User: What surface of the target does this binder cover?

Model: The target is methylated-DNA--[protein]-cysteine S-methyltransferase from an Actinomycetes bacterium. The binder, a helical minibinder of 69 residues, covers a patch of strands and loops and reaches a neighbouring helix. All structures and outcomes here are computed, with no experiment behind them.

User: Here is the target: MQVETFEVFDRPFTVTVVDGFVVHATFDRVPGEHVGIPTDISSAIARYLAGDVNCLTDIPVSQLGSPFQLRVWECMRDIPAGEVASYGELAIDVQSPGAARAVGTACGRNQVALFVPCHRIVASNGIGGYQFGLKLKSDLLEFEAKSR

And the starting binder: MSLSASGYSERSRRIFIQAAFILLQRGAISAEEFRRALEAMEGMDAEDFERRLERLLERVERVEAEADQ

This is the structural model for those sequences.
């Protein structure tokens, strides 16, 4: 298990890699010892912060969840940086129209922040929620829009 | 399926780690319990590992089901 903490918008950002897959990424510190992640992944984070805002899409990720949640997280990765989708639009994309509440639940259960871009999912009437706070969500969306 | 020196696969090890993170995020285990679980996993034989993994996945199911209520 490889773990490394980065600084993203003056927040800690900790990434956990197992067998070449990002299995956890959070805007917080993680308990335990850190031994560095693979260089292809750490360099992709550096490139993202330098403005290559779509370079994280191809990084392998793995999550534990229901078949529906796995589809939602996969479809999130198809949303380009600088674009957003509503919960209802994403429900249509996963072939479950009317499942906006269940999509919102899947967003909150995302274990792989940034690489699985739940910050790009918004409410129909505003920015919506974000598990790491609305300031960070806004900063990420502004950065991605400016860098696209 | 590749086997580690402890007799369980890297895929199963990944699932164990993922389950532990879910329990930590839900507050079902403490940071100390999380560290101990991962540390103990590295030393388990295959039979003990399989039994512990089944228990973790059952806990994940219960915690996720309770959150949906």
């Amino acid at each position: 298990m490889q773990v490394e903490t980065f600084e993203v918008f003056d927040r800690p950002f900790t990434v956990t890699v197992v067998d070449g897959f990002v299995v956890h990424a959070t805007f917080d510190r993680v308990p335990g010892e850190h031994v560095g992640i693979p260089t292809d992944i750490s360099s992709a984070i550096a490139r993202y912060l330098a403005g290559d805002v779509n370079c994280l899409t191809d990084i392998p990720v793995s999550q534990l969840g229901s078949p529906f949640q796995l589809r939602v997280w996969e479809c999130m990765r198809d949303i380009p940086a600088g674009e957003v989708a509503s919960y209802g639009e994403l429900a249509i994309d996963v072939q479950s129209p009317g499942a906006a509440r269940a999509v919102g639940t899947a967003c909150g259960r995302n274990q792989v922040a940034l690489f699985v871009p739940c910050h790009r999912i918004v409410a129909s009437n505003g920015i919506g929620g974000y598990q790491f706070g609305l300031k960070l969500k806004s900063d990420l969306l502004e950065f991605e829009a400016k860098s696209r | 399926m590749s086997l580690s020196a402890s007799g369980y696969s890297e895929r199963s090890r990944r699932i164990f780690i993922q389950a532990a993170f879910i329990l930590l995020q839900r507050g079902a285990i403490s940071a100390e319990e999380f560290r101990r679980a991962l540390e103990a996993m590295e030393g388990m034989d295959a039979e003990d590992f399989e039994r512990r993994l089944e228990r973790l996945l059952e806990r994940v199911e219960r915690v996720e089901a309770e959150a949906d209520q």

How do they meet?

Model: The binder's first helix lies across the target's Val18, Val23, His24 and Leu64. Its second touches the target's Met1 and Pro31, and its third brings acidic side chains to the target's Arg109.

User: Do tyrosine in place of the binder's Phe34 and methionine in place of Arg35 weaken or strengthen the association?

Model: They weaken it, in the prediction. Both second-helix positions still touch the target's Pro31, but methionine lacks arginine's contact with the target's Gly32, and the binder's Gln25 loses its hydrogen bond to the target's Gln111. Either edit could be responsible, and neither is kept.

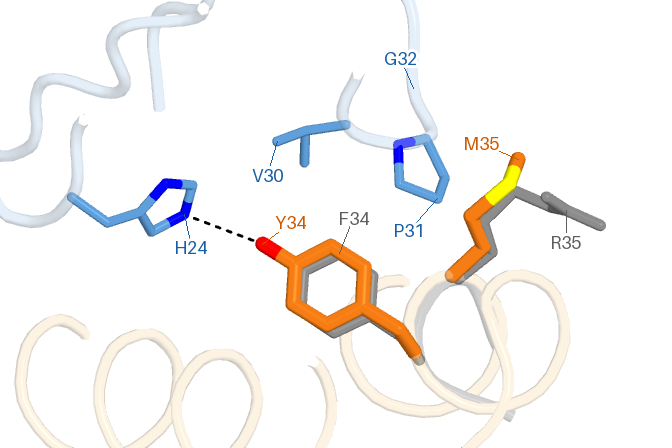
Tyrosine in place of Phe34 and methionine in place of Arg35 near the target's Pro31 and Gly32, with old side chains gray, new ones orange and target residues blue. In every panel, a dashed line is a polar contact in that particular model; a bond that most other predictions lack is treated as absent in the text.

User: Does arginine in place of Glu64, in the third helix, weaken binding?

Model: Yes, predicted binding falls. Glutamate forms a salt bridge with the target's Arg109, whereas arginine puts like charges together. Repulsion probably outweighs its new hydrogen bond to the backbone of the target's Leu64.

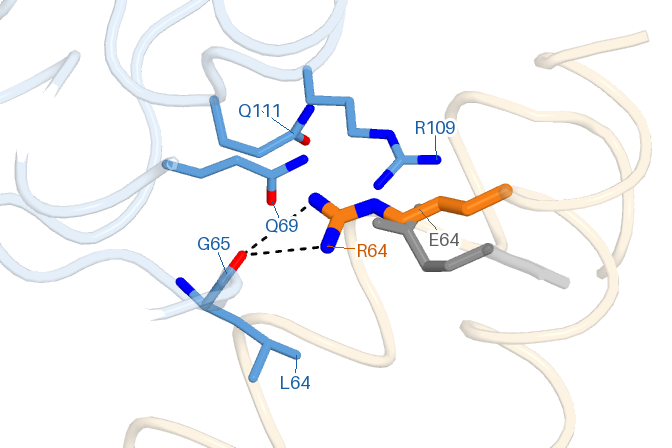
Arginine in place of Glu64, with the target's Leu64 and Arg109.

User: Does phenylalanine in place of Gln18 cost us anything?

Model: Yes, a great deal of predicted binding, and the binder has no reliable placement. This first-helix glutamine lies against the target's Val23, Gln63 and Leu64 and hydrogen-bonds to its Ser62. A rigid ring may be too bulky there.

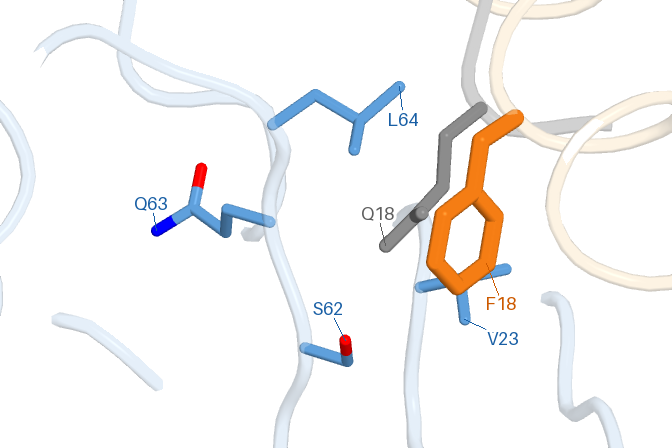
Phenylalanine in place of Gln18, with the target's Val23, Ser62, Gln63 and Leu64.

User: Is the variant with asparagine in place of Leu38 a better binder than the best design so far?

Model: No, it is predicted to be poorer. Both side chains touch the target's Met1 from the second helix, but a polar amide is probably a worse partner for methionine. The binder's Gln18 also trades a hydrogen bond to the target's Ser62 for one to the backbone of its Leu64.

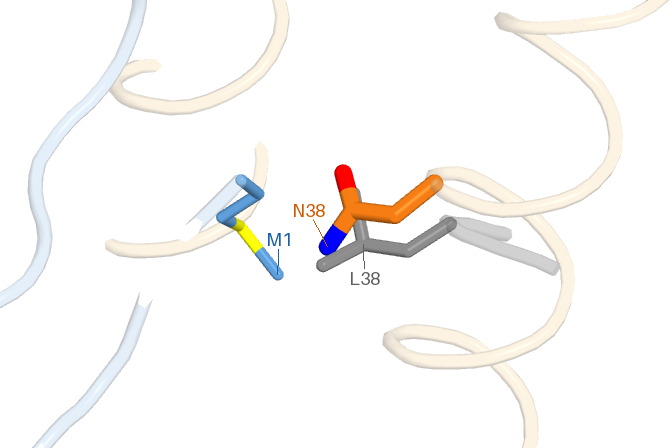
Asparagine in place of Leu38, beside the target's Met1.

User: Does serine in place of Ile22 weaken or strengthen the association?

Model: It weakens it sharply in the model, leaving no trustworthy pose. Isoleucine reaches from the first helix to the target's Leu64 and Gln111, and small, polar serine probably cannot fill that space.

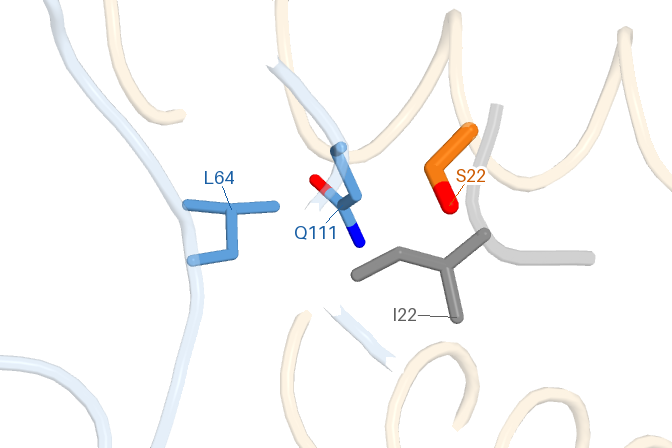
Serine in place of Ile22, with the target's Leu64 and Gln111.

User: Do threonines in place of Gln18 and Ile22, with phenylalanine in place of Leu57, weaken binding?

Model: Yes, predicted binding drops steeply, and the pose becomes uncertain. All three original residues touch the target's Leu64, so disturbing them together may strip its cover. The blame cannot be divided, and the starting design remains the best so far.

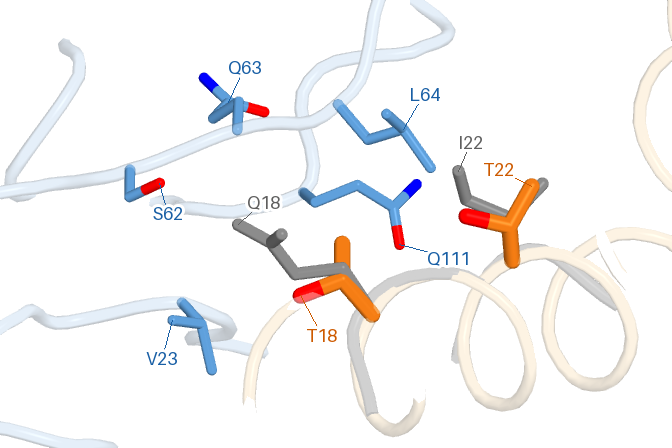
Threonines in place of Gln18 and Ile22 near the target's Ser62, Leu64 and Gln111, with the variant laid onto the earlier design's pose.

User: Do tyrosine in place of Phe21 and glutamate in place of Ala31 cost us anything?

Model: No, they gain predicted binding. Tyrosine, in the first helix, keeps phenylalanine's contacts with the target's Thr16 and His24, exchanges Val30 for Met1, and hydrogen-bonds to Thr16. Glutamate still touches the target's Pro31 and adds a hydrogen bond to its Gly32 backbone. Either new bond could help, and both edits carry forward.

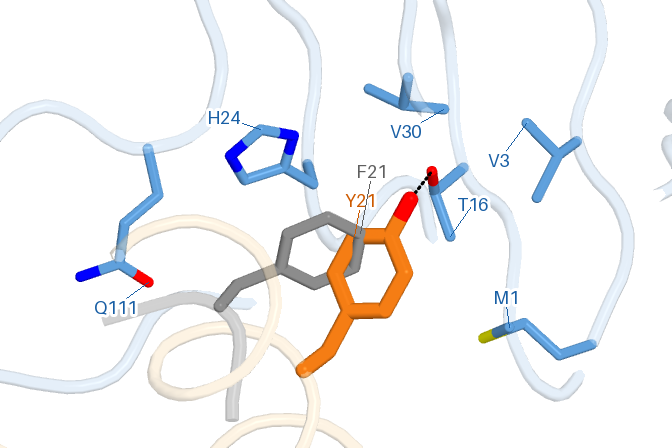
Tyrosine in place of Phe21, with the target's Met1, Thr16, His24 and Val30.

User: With tryptophan in place of Tyr21, aspartate in place of Glu61 and glutamine in place of Glu64, is it a better binder?

Model: No, the prediction is poorer. Tryptophan keeps the bond to the target's Thr16 and also reaches its Val3 and Val30. However, the shorter aspartate loses Glu61's salt bridge to the target's Arg109, and the binder's Glu31 leaves the target's Pro31 and Gly32. Extra ring contacts do not ensure a better interface.

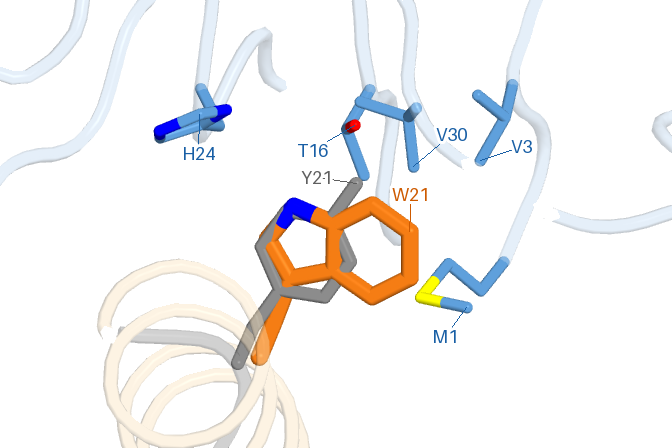
Tryptophan in place of Tyr21, with the target's Val3, Thr16, His24 and Val30.

User: Do leucine in place of Tyr21 and serine in place of Glu64 weaken or strengthen the association?

Model: They greatly weaken the modelled association. Leucine touches the target's Thr16 and His24, but loses the hydrogen bond and the reach to Met1. Serine replaces packing against the target's Arg109 with a backbone hydrogen bond. Both smaller side chains may leave gaps.

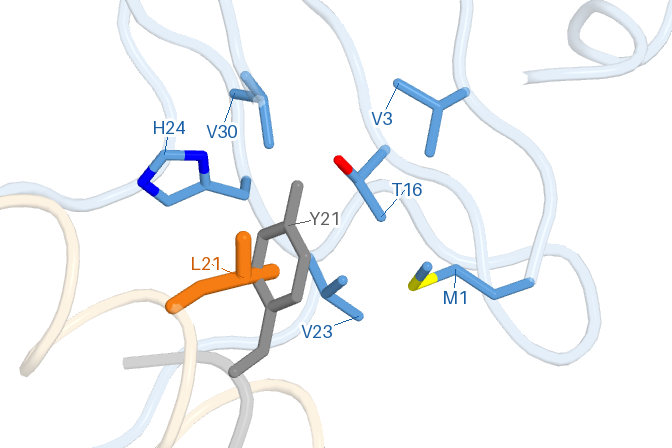
Leucine in place of Tyr21, with the target's Met1, Thr16 and His24.

User: Does tryptophan in place of Tyr21, on its own, weaken binding?

Model: Yes, predicted binding is much weaker. Here the ring touches the target's Thr16, His24 and Val30, without tyrosine's hydrogen bond or Met1 contact. Both tryptophan variants fare worse, suggesting that the larger ring fits awkwardly.

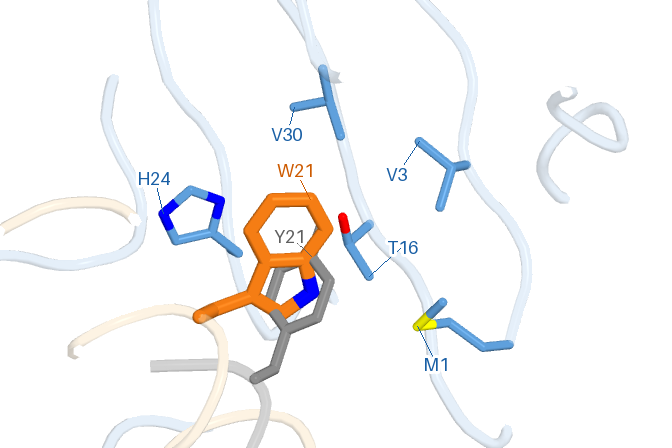
Tryptophan in place of Tyr21, with the target's Met1, Thr16, His24 and Val30.

User: Do arginine in place of Tyr21, alanine in place of Glu61 and valine in place of Asp68 cost us anything?

Model: Yes, the predicted loss is large, with no dependable pose. The variant gives up the aromatic ring along with the acids that pair with the target's Arg109. Losses at either site could explain it.

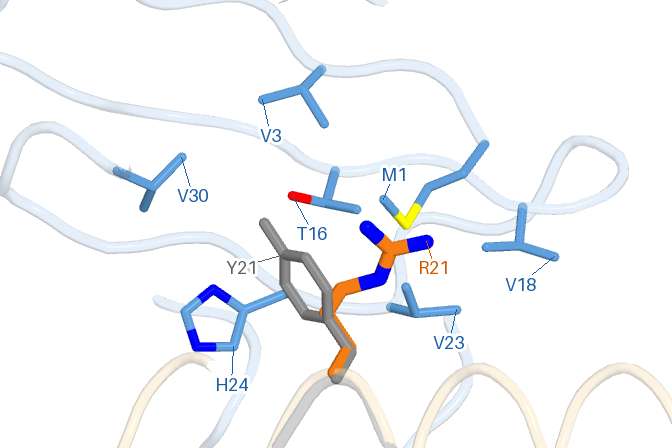
Arginine in place of Tyr21 near the target's Thr16 and His24, with the variant laid onto the earlier design's pose.

User: Does valine in place of Gln25 make a better binder?

Model: Yes, it is predicted to be better, and the edit is kept. Both residues lie against the target's His24 and Val30, where a compact nonpolar side chain plausibly fits better than an amide. The binder's Tyr21 now also touches the target's Val30, and its Arg14 regains the target's Val23.

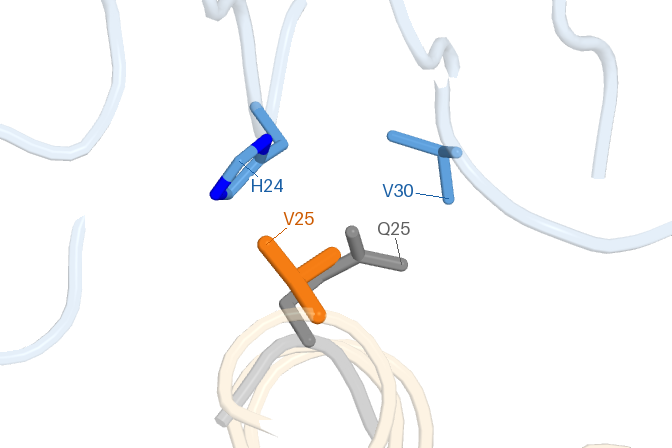
Valine in place of Gln25, with the target's His24 and Val30.

User: Do arginine in place of Gln18 and methionine in place of Glu61 weaken or strengthen the association?

Model: They weaken it severely in the prediction, and no convincing pose emerges. Arginine brings length and charge to the site by the target's Val23 and Leu64, while methionine cannot form a salt bridge with its Arg109. Their effects cannot be separated.

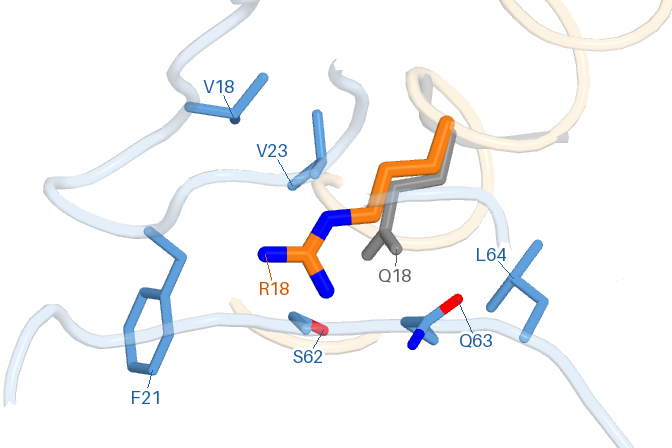
Arginine in place of Gln18 near the target's Val23, Ser62 and Leu64, with the variant laid onto the earlier design's pose.

User: Do glutamate in place of Leu57 and tyrosine in place of Glu64 weaken binding?

Model: No, predicted binding looks unaffected. Leu57 only grazes the target's Leu64 by now, so losing that contact probably matters little. Tyrosine rests against the target's Arg109 as glutamate does, suggesting that an acid is optional there. Neither edit is kept.

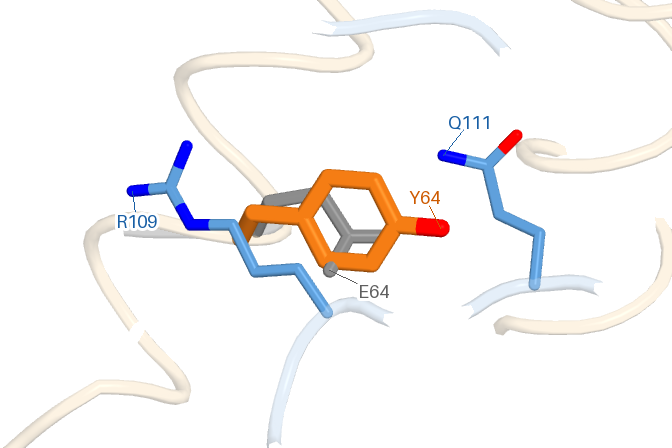
Tyrosine in place of Glu64, with the target's Arg109 and Gln111.

User: Does valine in place of Glu10 cost us anything?

Model: No, predicted binding holds. Both side chains merely brush the target's Asp19 at the interface's edge, which may be why removing the like charge changes little. Glu10 stays.

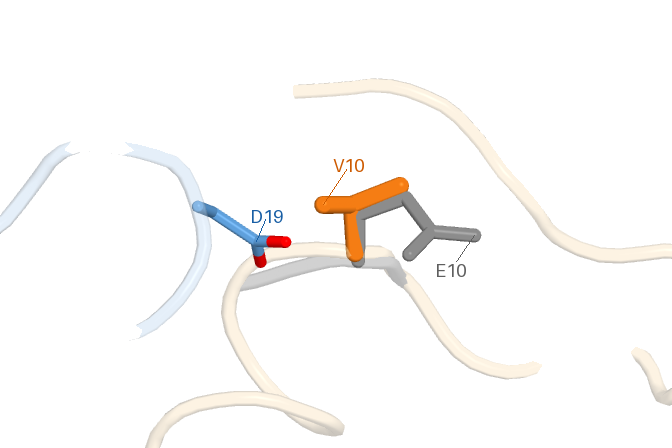
Valine in place of Glu10, beside the target's Asp19.

User: With glutamate in place of Ile15 and arginine in place of Val25, is it better than the best design so far?

Model: No, it is a poorer binder in the model. Glutamate largely loses isoleucine's contact with the target's Leu64. Arginine leaves the target's His24 and Val30 to hydrogen-bond with its Gly108 backbone, which apparently does not repay the lost packing.

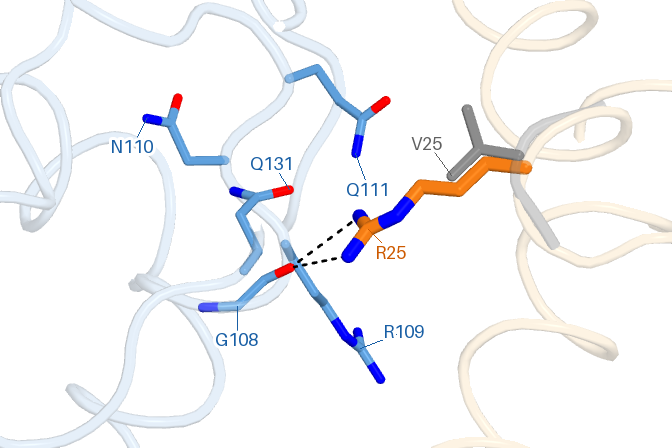
Arginine in place of Val25 near the target's Gly108, with the old binder laid onto the new pose.

User: Does valine in place of Ile22 weaken or strengthen the association?

Model: It weakens the predicted association. One carbon smaller, valine scarcely reaches the target's Gln111, and the binder's Ile15 loses the target's Leu64. As with serine, the position seems to need more bulk.

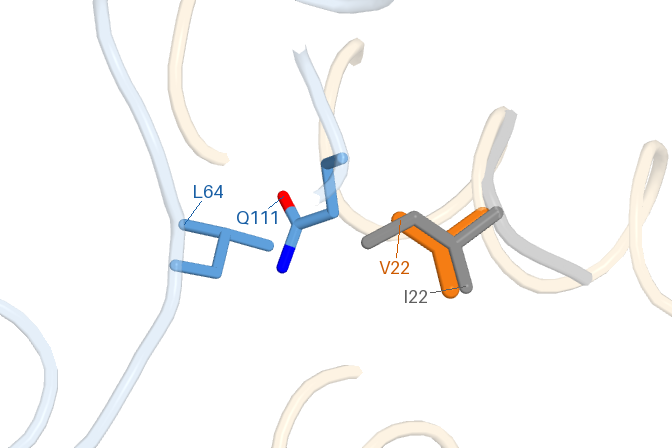
Valine in place of Ile22, with the target's Leu64 and Gln111.

User: Do isoleucine in place of Gln18, leucine in place of Ile22 and phenylalanine in place of Glu64 weaken binding?

Model: No, they strengthen predicted binding, and all carry forward. Isoleucine gives up the hydrogen bonds to the target's Ser62 but nestles against it, Val23 and Leu64. Leucine touches the target's Leu64 as well as Gln111, and phenylalanine spans its Arg109 and Gln111. Broader nonpolar cover probably helps, though no single edit can be credited.

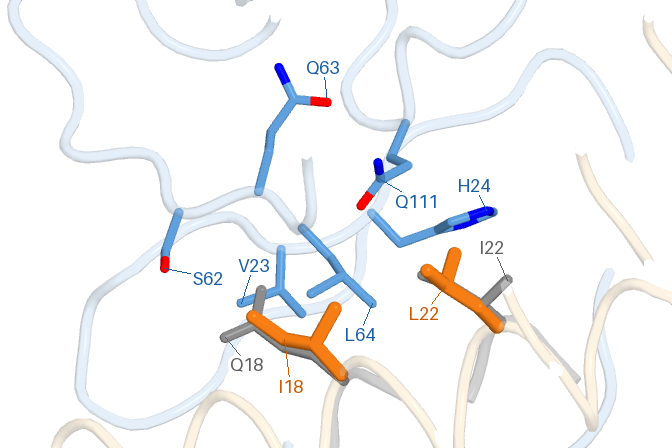
Isoleucine in place of Gln18 and leucine in place of Ile22, with the target's Val23, Ser62, Leu64 and Gln111.

User: Do lysine in place of Arg13 and valine in place of Tyr21 cost us anything?

Model: Yes, much predicted binding is lost. Lysine gives up only a faint contact with the target's Asp19. Valine keeps the target's His24 but loses Met1 and Thr16, hydrogen bond included, making it the likelier cause.

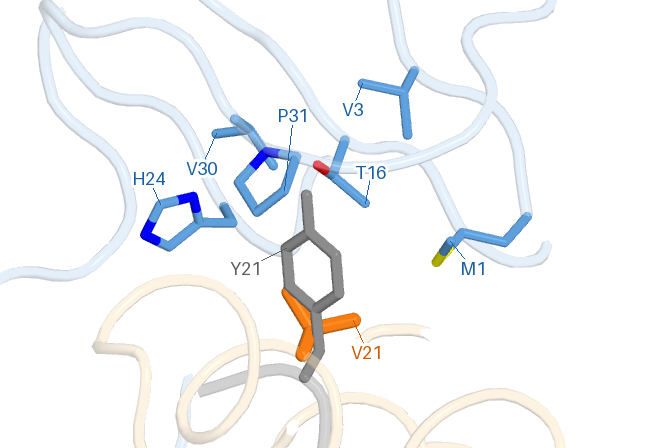
Valine in place of Tyr21, with the target's Met1, Thr16 and His24.

User: Which design is best overall?

Model: The one carrying Ile18, Tyr21, Leu22, Val25, Glu31 and Phe64. Its interface is modelled with confidence, and it is predicted to bind far better than the starting design.

Its sequence is: MSLSASGYSERSRRIFIIAAYLLLVRGAISEEEFRRALEAMEGMDAEDFERRLERLLERVERVFAEADQ

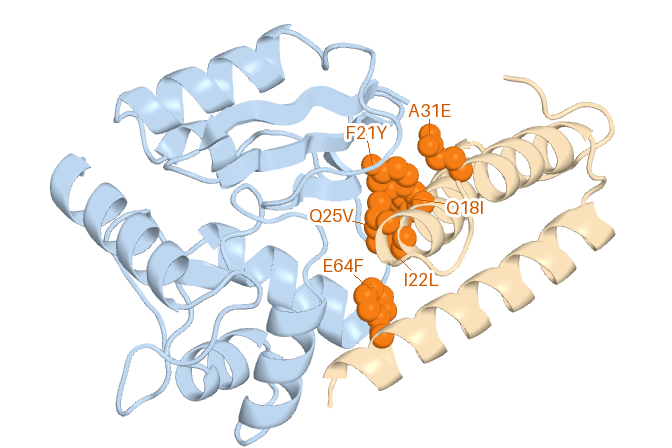
The whole final complex, with the target pale blue, the binder pale orange and side chains that differ from the start as orange spheres.

User: What does this target want from a binder?

Model: The predictions favor a closely fitted, mostly nonpolar first helix. Binder position 21 suits tyrosine, which covers the target's Met1 and His24 and hydrogen-bonds to Thr16. Positions 18 and 22 suit medium-sized aliphatic residues around the target's Leu64, and position 25 suits valine against its His24 and Val30. The binder's Arg14 adds contact with the target's Val18, Phe21 and Ser62.

Facing the target's Arg109, they favor acids at binder positions 61 and 68 and accept an aromatic ring at 64, though these were only changed alongside other edits. Binder positions 10 and 57 seem tolerant.

They disfavor phenylalanine at binder position 18, tryptophan at 21, smaller side chains at 22, asparagine at 38 and arginine at 64. Variants with arginine at 18 or 25, or without a ring at 21, also fare worse, although other edits may share the blame.